User: The target is Immunity protein 27 of a polymorphic toxin system, from Bacteroides.

Target sequence: MIYSNETEFAGSWLLENGNVKDDNVSMRIKDLIVNYLSEIAMTDDGWQRLYQDPNDGRYWELSYPHSDWEGGGPPSLKNISQLEAKNKYKI

Starting nanobody, numbered sequentially: EVQLVESGGGLVQPGGSLRLSCAASGRTSISLPMAWFRQAPGQEREFVAGINWNGRRTLYADSVRGRFTNSRDNSKNTLYLQMNSLRAEDTAVYYCAAAVWPFIERLRSEDGLDYWGQGTLVTVSS

Here is the predicted structure of the unmutated complex.
Amino acid sequence: MIYSNETEFAGSWLLENGNVKDDNVSMRIKDLIVNYLSEIAMTDDGWQRLYQDPNDGRYWELSYPHSDWEGGGPPSLKNISQLEAKNKYKI
Amino acid sequence: EVQLVESGGGLVQPGGSLRLSCAASGRTSISLPMAWFRQAPGQEREFVAGINWNGRRTLYADSVRGRFTNSRDNSKNTLYLQMNSLRAEDTAVYYCAAAVWPFIERLRSEDGLDYWGQGTLVTVSS
């Protein structure tokens, strides 16, 4: 479930005993993708992915703003407009 | 939800070959990285092979490199594992799995996988 005032989830990596781990926001992003959001489309290169909230219809884009980091970096999930979603993902 | 169903397991002699398939169904509009794991009796489930969403990158456990080939056909939403030169130690239940994160390196650990099939038994015995 996503509240109407939530518009972005920016994950981070935690360093624990020399090991990189996903933070609580990253784990919430995964839970939303796996258990809540509807899969819609992805970009041709596969690194940006579009989901939709089945309850309020808002579009959510999964991306990796630090994809240049080894391991791809933490995820970001951001609400984007319907126009932006249609233009970018050809829906 | 994504559903994964493995097939192709069976009994084979050492040195023989089998091809496993994993059919994905449900929400398949986004292609996911996928992996094969296996579990022998009394052992922990271990990584066998991984493949990214478009099939262009693959990873293999050292124990199977050169003998197993991981591939996929996204038009059929199907993952394949071609197993050649099979040995007794390859006897296990083989599981198909998929991950929502696109990073193929996370496929090496069970914690990196989000969807699992029920498994197919491969027995390598003379």

Reply: All structures and binding outcomes here are predictions, with no experiment behind them.

User: Assume the binder's isoleucine 30 goes to asparagine and leucine 32 to glycine. Is binding predicted to drop?

Reply: No, it's predicted to rise, and this design becomes the parent. In CDR1, Ile30 lay against the target's Glu39, Ala41, Arg49 and Tyr51, and Leu32 grazed its Arg49. Neither replacement holds a contact, but the binder's Ser31 and Trp101 gain hydrogen bonds to the target's Glu39 and Asp22, respectively. Shedding bulk may let the loops settle differently.

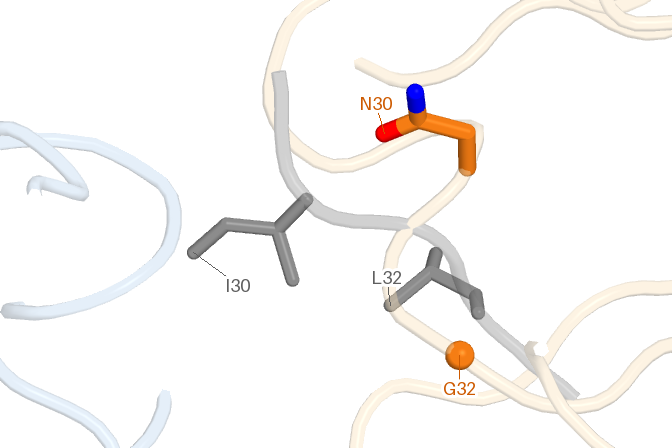
Isoleucine 30 to asparagine and leucine 32 to glycine, with old side chains gray and new ones orange; target residues, blue in close-ups, are too distant to draw. Throughout, dashed lines are the polar contacts of just the one model drawn; the text goes by what most predictions agree on, which may be fewer bonds.

User: With arginine 27 to leucine and proline 102 to methionine, would binding suffer?

Reply: Yes, predicted binding suffers badly, with no reliable docking. Arg27 hydrogen-bonded to the target's backbone at Val34, Asn35 and Leu37, which leucine's side chain cannot do. Pro102, in CDR3, rested on the target's Trp47 and Tyr64. Either loss could be responsible.

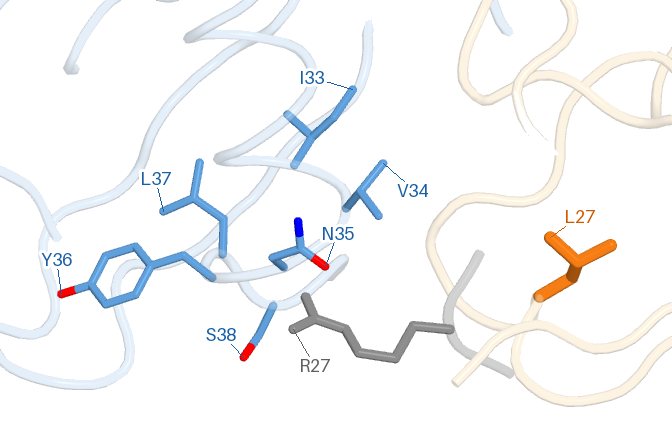
Arginine 27 to leucine, overlaid on the parent's pose near target residues Val34, Asn35 and Leu37.

User: Do phenylalanine 103 to histidine and serine 109 to asparagine weaken or strengthen the association?

Reply: They strengthen it in the prediction, giving a new parent. Like phenylalanine, His103 sits against the target's Trp47, Tyr64 and Gly72, but its ring nitrogens add hydrogen bonds to the backbone of Gly71 and Gly73. Position 109 has no lasting contact either way, so histidine is the likelier cause, though it isn't tested alone.

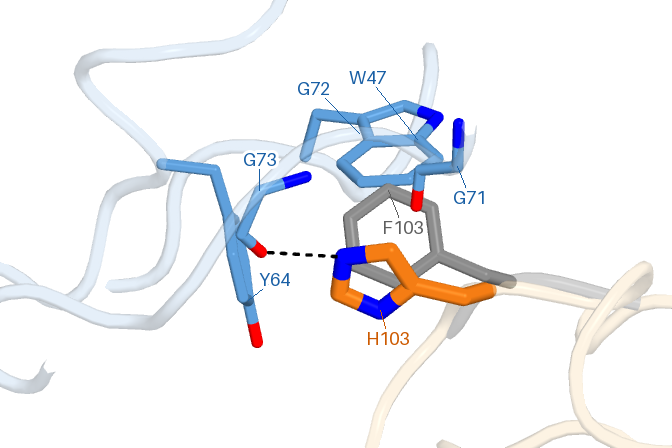
Phenylalanine 103 to histidine, with target residues Trp47, Tyr64 and Gly71 to Gly73.

User: How do glutamate 105 to tyrosine and aspartate 114 to glutamine alter recognition?

Reply: Predicted recognition worsens sharply, and the binder's placement becomes uncertain. Glu105 only brushed the target's Gly71, whereas Asp114 formed a salt bridge with its Lys30. Neutral glutamine gives up that charge pairing, though the bulky tyrosine may also interfere.

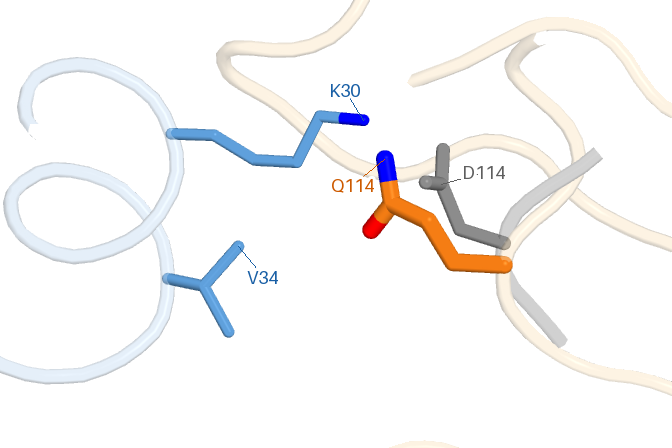
Aspartate 114 to glutamine, overlaid on the parent's pose beside target Lys30 and Val34.

User: Do tryptophan 53 to asparagine and arginine 106 to asparagine undermine what the parent does well?

Reply: Yes, severely: no convincing complex is predicted. Trp53, in CDR2, covered the target's Met42, Asp45 and Gly46, and Arg106 paired with its Asp22. Asparagine supplies neither a broad ring nor a positive charge.

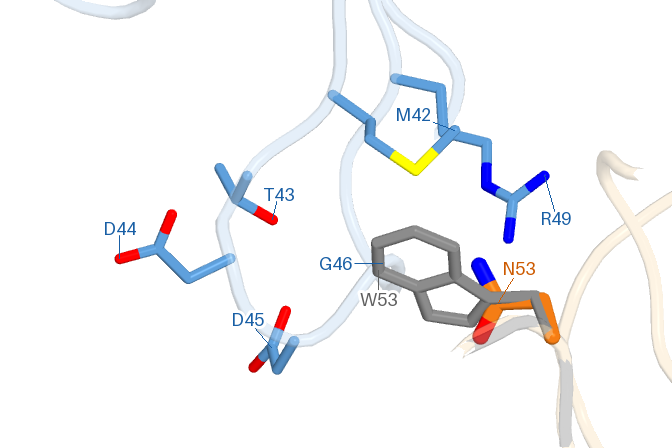
Tryptophan 53 to asparagine, overlaid on the parent's pose near target Met42, Asp45 and Gly46.

User: Are threonine 28 to glycine and aspartate 111 to glutamate likely to harm binding?

Reply: No, they're predicted to be about neutral, and the parent stays. Position 28 skims the target's Glu39 either way. Glu111 loses aspartate's salt bridge to the target's Lys21, while the binder's Ser31 regains a hydrogen bond to Glu39 that the parent had lost. The bridge seems dispensable, or its loss is offset.

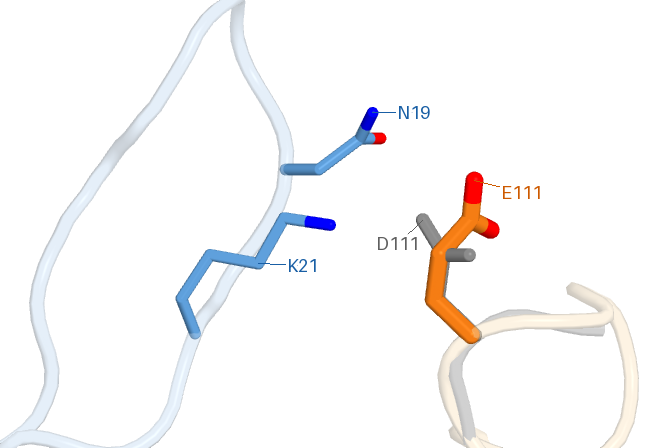
Aspartate 111 to glutamate, with target Asn19 and Lys21.

User: Assume asparagine 54 to tyrosine and aspartate 114 to glutamate. Is binding predicted to drop?

Reply: Yes, steeply, leaving no trustworthy pose. Asn54 had only marginal contact with the target's Asp44. Glu114 keeps the charge that paired with the target's Lys30, so either its extra length fits poorly or the tyrosine disrupts CDR2.

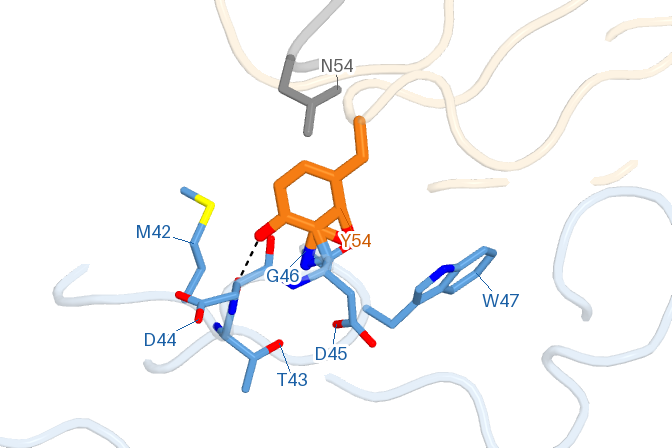
Asparagine 54 to tyrosine, beside the target stretch from Met42 to Trp47.

User: With aspartate 114 to asparagine and tyrosine 115 to glutamine, would binding suffer?

Reply: Yes, greatly, in the prediction, and the docking is unresolved. Asparagine keeps aspartate's size but lacks the charge for the target's Lys30. Tyr115 hardly reached the target's Val34, so suspicion falls mainly on position 114.

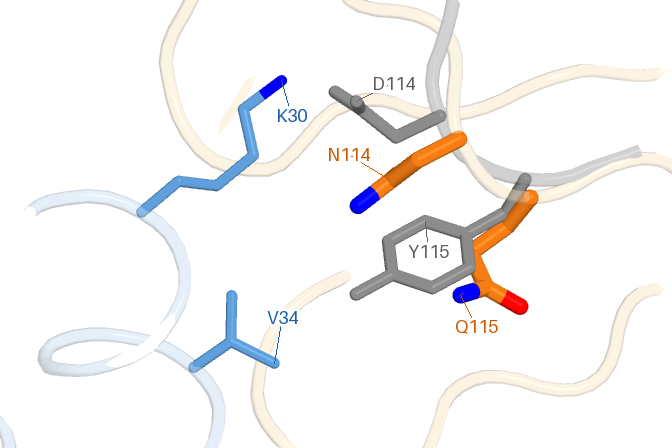
Aspartate 114 to asparagine and tyrosine 115 to glutamine, overlaid on the parent's pose by target Lys30 and Val34.

User: Do tryptophan 101 to lysine and asparagine 109 to tyrosine weaken or strengthen the association?

Reply: They're predicted to weaken it drastically, with no dependable binding position. Trp101 nestled among the target's Ser26, Ile29, Lys30, Leu62, Tyr64 and Pro75 and hydrogen-bonded to its Asp22. A slim, charged lysine is a poor substitute in that largely nonpolar site. Asn109 held no contact, making it the lesser suspect.

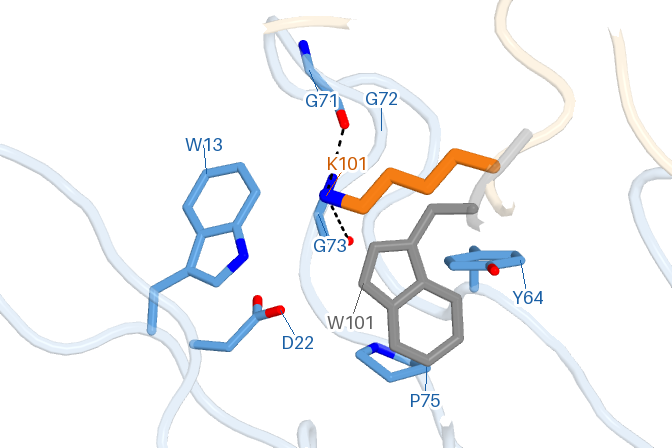
Tryptophan 101 to lysine, with target residues including Asp22, Tyr64 and Pro75.

User: How do arginine 106 to lysine and aspartate 111 to glutamate alter recognition?

Reply: Modelled recognition becomes far worse, and no clear pose emerges. The original residues bridged to the target's Asp22 and Lys21, respectively. Glu111 was tolerated earlier, which points to Lys106. Charge alone seems insufficient there, and arginine's reach and forked tip may matter.

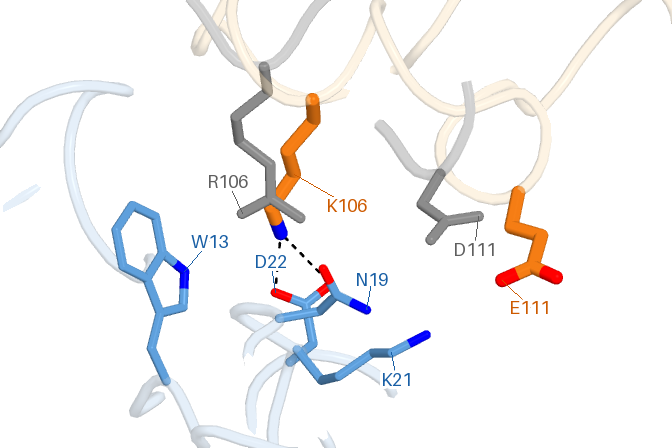
Arginine 106 to lysine and aspartate 111 to glutamate, with target Trp13, Asn19, Lys21 and Asp22.

User: Do proline 102 to phenylalanine and histidine 103 to glycine undermine the parent's binding?

Reply: Yes, heavily, according to the prediction, which cannot place the binder with confidence. Both original residues lay against the target's Trp47 and Tyr64. Glycine removes the ring that bonded to the target's glycine loop, while phenylalanine replaces a compact, rigid residue with a bulky one.

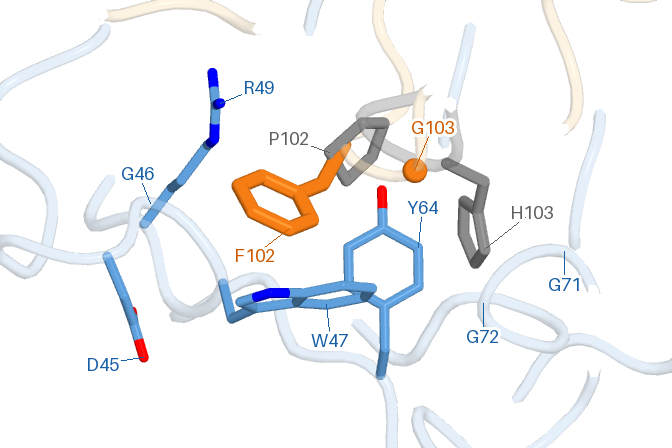
Proline 102 to phenylalanine and histidine 103 to glycine, near target Trp47, Tyr64, Gly71 and Gly72.

User: Is arginine 27 to tyrosine likely to be harmful?

Reply: Yes, predicted binding is plainly worse. Arg27 donated hydrogen bonds to the target's backbone at Val34 and Leu37, and tyrosine keeps no stable contact. This lone swap suggests that a long, flexible donor suits those backbone carbonyls.

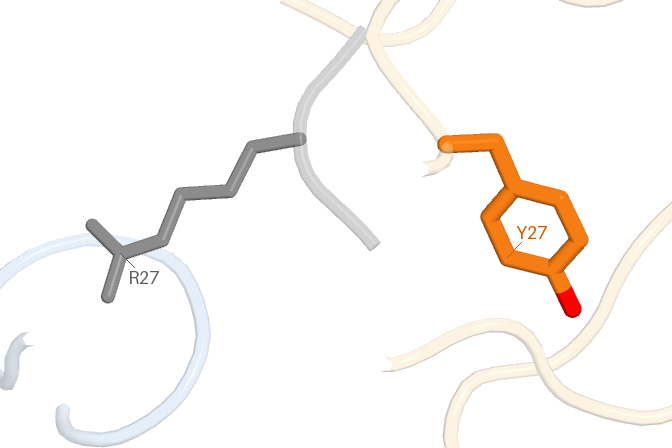
Arginine 27 to tyrosine, with the parent overlaid on the new pose and no target residue near enough to draw.

User: Assume proline 102 to valine and aspartate 114 to glutamate. Is binding predicted to drop?

Reply: Yes, a long way, and the pose is in doubt. Valine could offer the target's Trp47 and Tyr64 a small nonpolar surface, but lacks proline's backbone restraint. Glutamate again lengthens the partner of the target's Lys30. The two effects can't be separated.

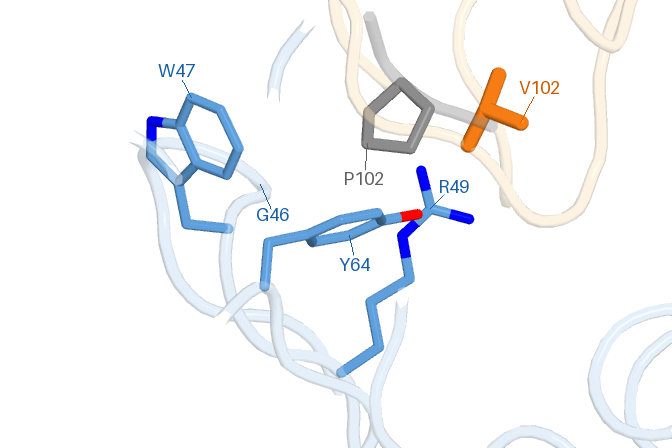
Proline 102 to valine, with target Gly46, Trp47, Arg49 and Tyr64.

User: With aspartate 114 to asparagine and tyrosine 115 to tryptophan, would binding suffer?

Reply: Yes, predicted binding suffers greatly. Asn114 loses the salt bridge and scarcely meets the target's Lys30, and the binder's Trp101 stops leaning on the target's Asp22. Trp115 makes fuller contact with the target's Val34 than tyrosine did, but that apparently cannot compensate.

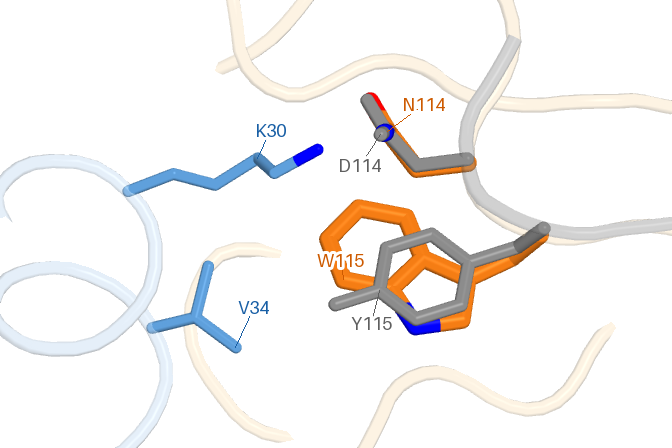
Aspartate 114 to asparagine and tyrosine 115 to tryptophan, with target Lys30 and Val34.

User: Do arginine 27 to lysine and arginine 106 to glutamate weaken or strengthen the association?

Reply: They weaken it substantially in the prediction, leaving no credible docking. Lysine may not reproduce arginine's bonds to the target's backbone at Val34 and Leu37. Glu106 would probably repel the target's Asp22, which arginine attracted.

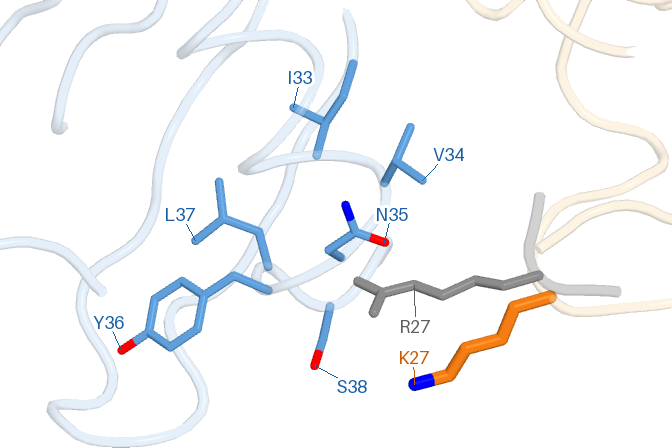
Arginine 27 to lysine, overlaid on the parent's pose beside target residues Ile33 to Ser38.

User: How does tryptophan 53 to tyrosine alter recognition?

Reply: Predicted recognition improves, making this design the parent. Tyrosine still covers the target's Met42, Asp45 and Gly46, although tryptophan's hydrogen bond to the Asp45 backbone disappears. Elsewhere, the binder's His103 and Arg106 now meet the target's Trp13, and Asn109 hydrogen-bonds to the target's Asn19. The smaller ring may let CDR3 seat more closely.

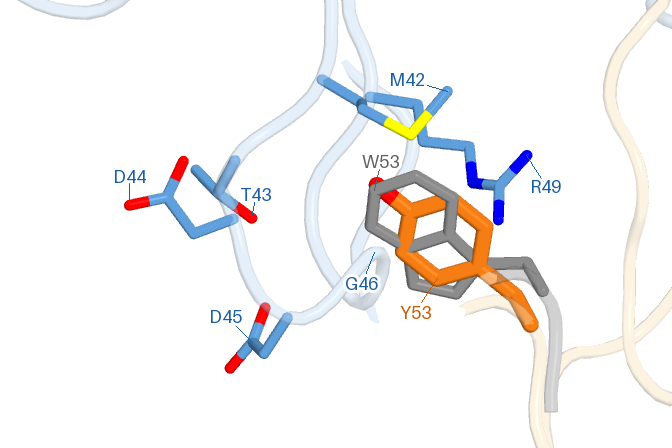
Tryptophan 53 to tyrosine, with target residues including Met42, Asp45 and Gly46.

User: Do serine 29 to tryptophan and arginine 57 to asparagine undermine this parent?

Reply: Yes, predicted binding falls. Neither original residue held a contact, and Trp29 merely grazes the target's Glu39. The binder's His103 and Arg106 leave the target's Trp13, and Trp101 leaves the target's Ser26. Local contacts don't explain these distant losses.

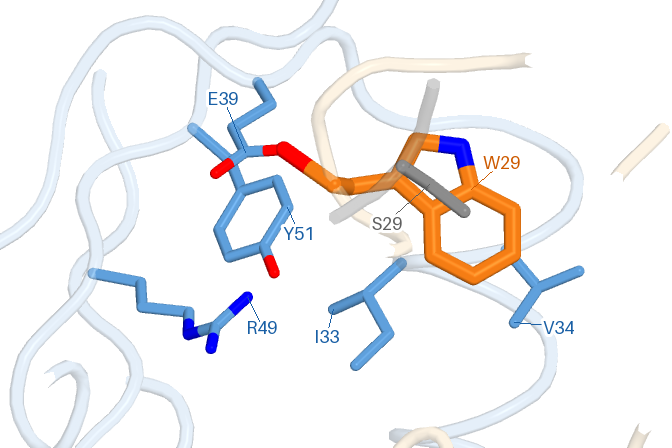
Serine 29 to tryptophan, with target residues including Glu39, Arg49 and Tyr51.

User: Are tyrosine 53 to tryptophan and arginine 106 to aspartate likely to be harmful?

Reply: Yes, very harmful in the prediction, with no settled pose. Restoring Trp53 just recreates the previous parent, which docked, so the collapse points to Asp106. It replaces arginine's contact with the target's Trp13 and bridge to its Asp22 with a short side chain of opposing character, acidic like Asp22 itself.

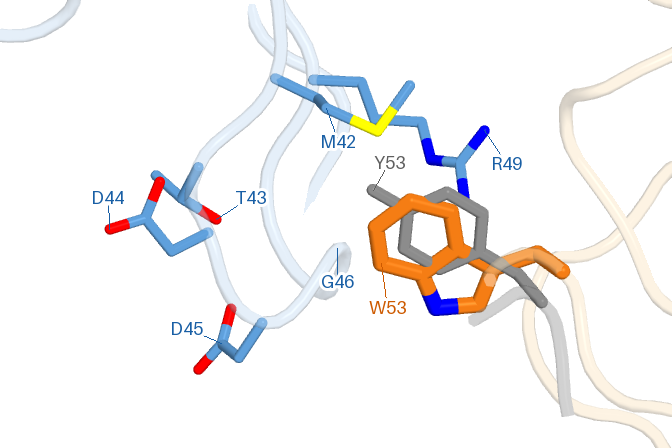
Tyrosine 53 to tryptophan, with target residues including Met42, Asp45 and Gly46.

User: Which design is best overall?

Reply: The one carrying Asn30, Gly32, Tyr53, His103 and Asn109. It is predicted to bind far better than the start, though its modelled interface is only moderately certain.

Its sequence: EVQLVESGGGLVQPGGSLRLSCAASGRTSNSGPMAWFRQAPGQEREFVAGINYNGRRTLYADSVRGRFTNSRDNSKNTLYLQMNSLRAEDTAVYYCAAAVWPHIERLRNEDGLDYWGQGTLVTVSS

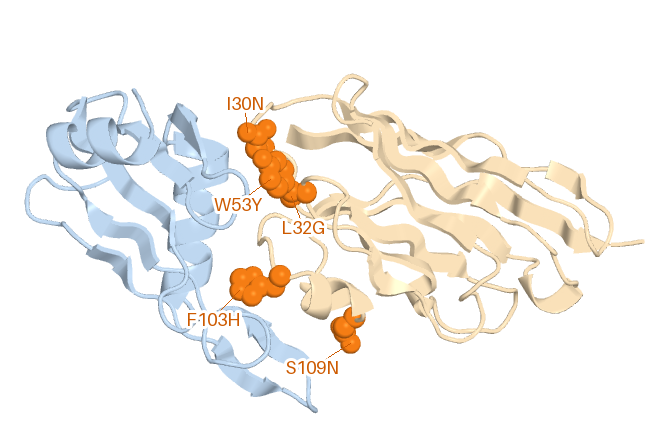
The final complex, with the target pale blue, the binder pale orange and side chains that differ from the start as orange spheres.

User: What does this target want from a binder?

Reply: The predictions favor an interface carried by CDR3. The binder's Val100 rests on the target's Lys30, Ile33 and Val34, and Trp101 fills the largely nonpolar site alongside. Compact Pro102 and a hydrogen-bonding ring at 103 cover the target's Trp47 and Tyr64, with histidine also reaching the glycine loop's backbone.

They favor arginine at 106 for the target's Asp22 and aspartate at 114 for its Lys30, while the bridge from the binder's Asp111 looks less essential. Outside CDR3, they favor arginine at 27 for the target's backbone near Val34, tyrosine over tryptophan at 53, and small residues at 30 and 32, tested only together.

The swaps to avoid are those that strip Trp101's ring, replace Arg27 or Pro102, or alter Arg106 or Asp114, even with the same charge. Most of that evidence comes from paired swaps, so the predicted cost of each alone is less certain.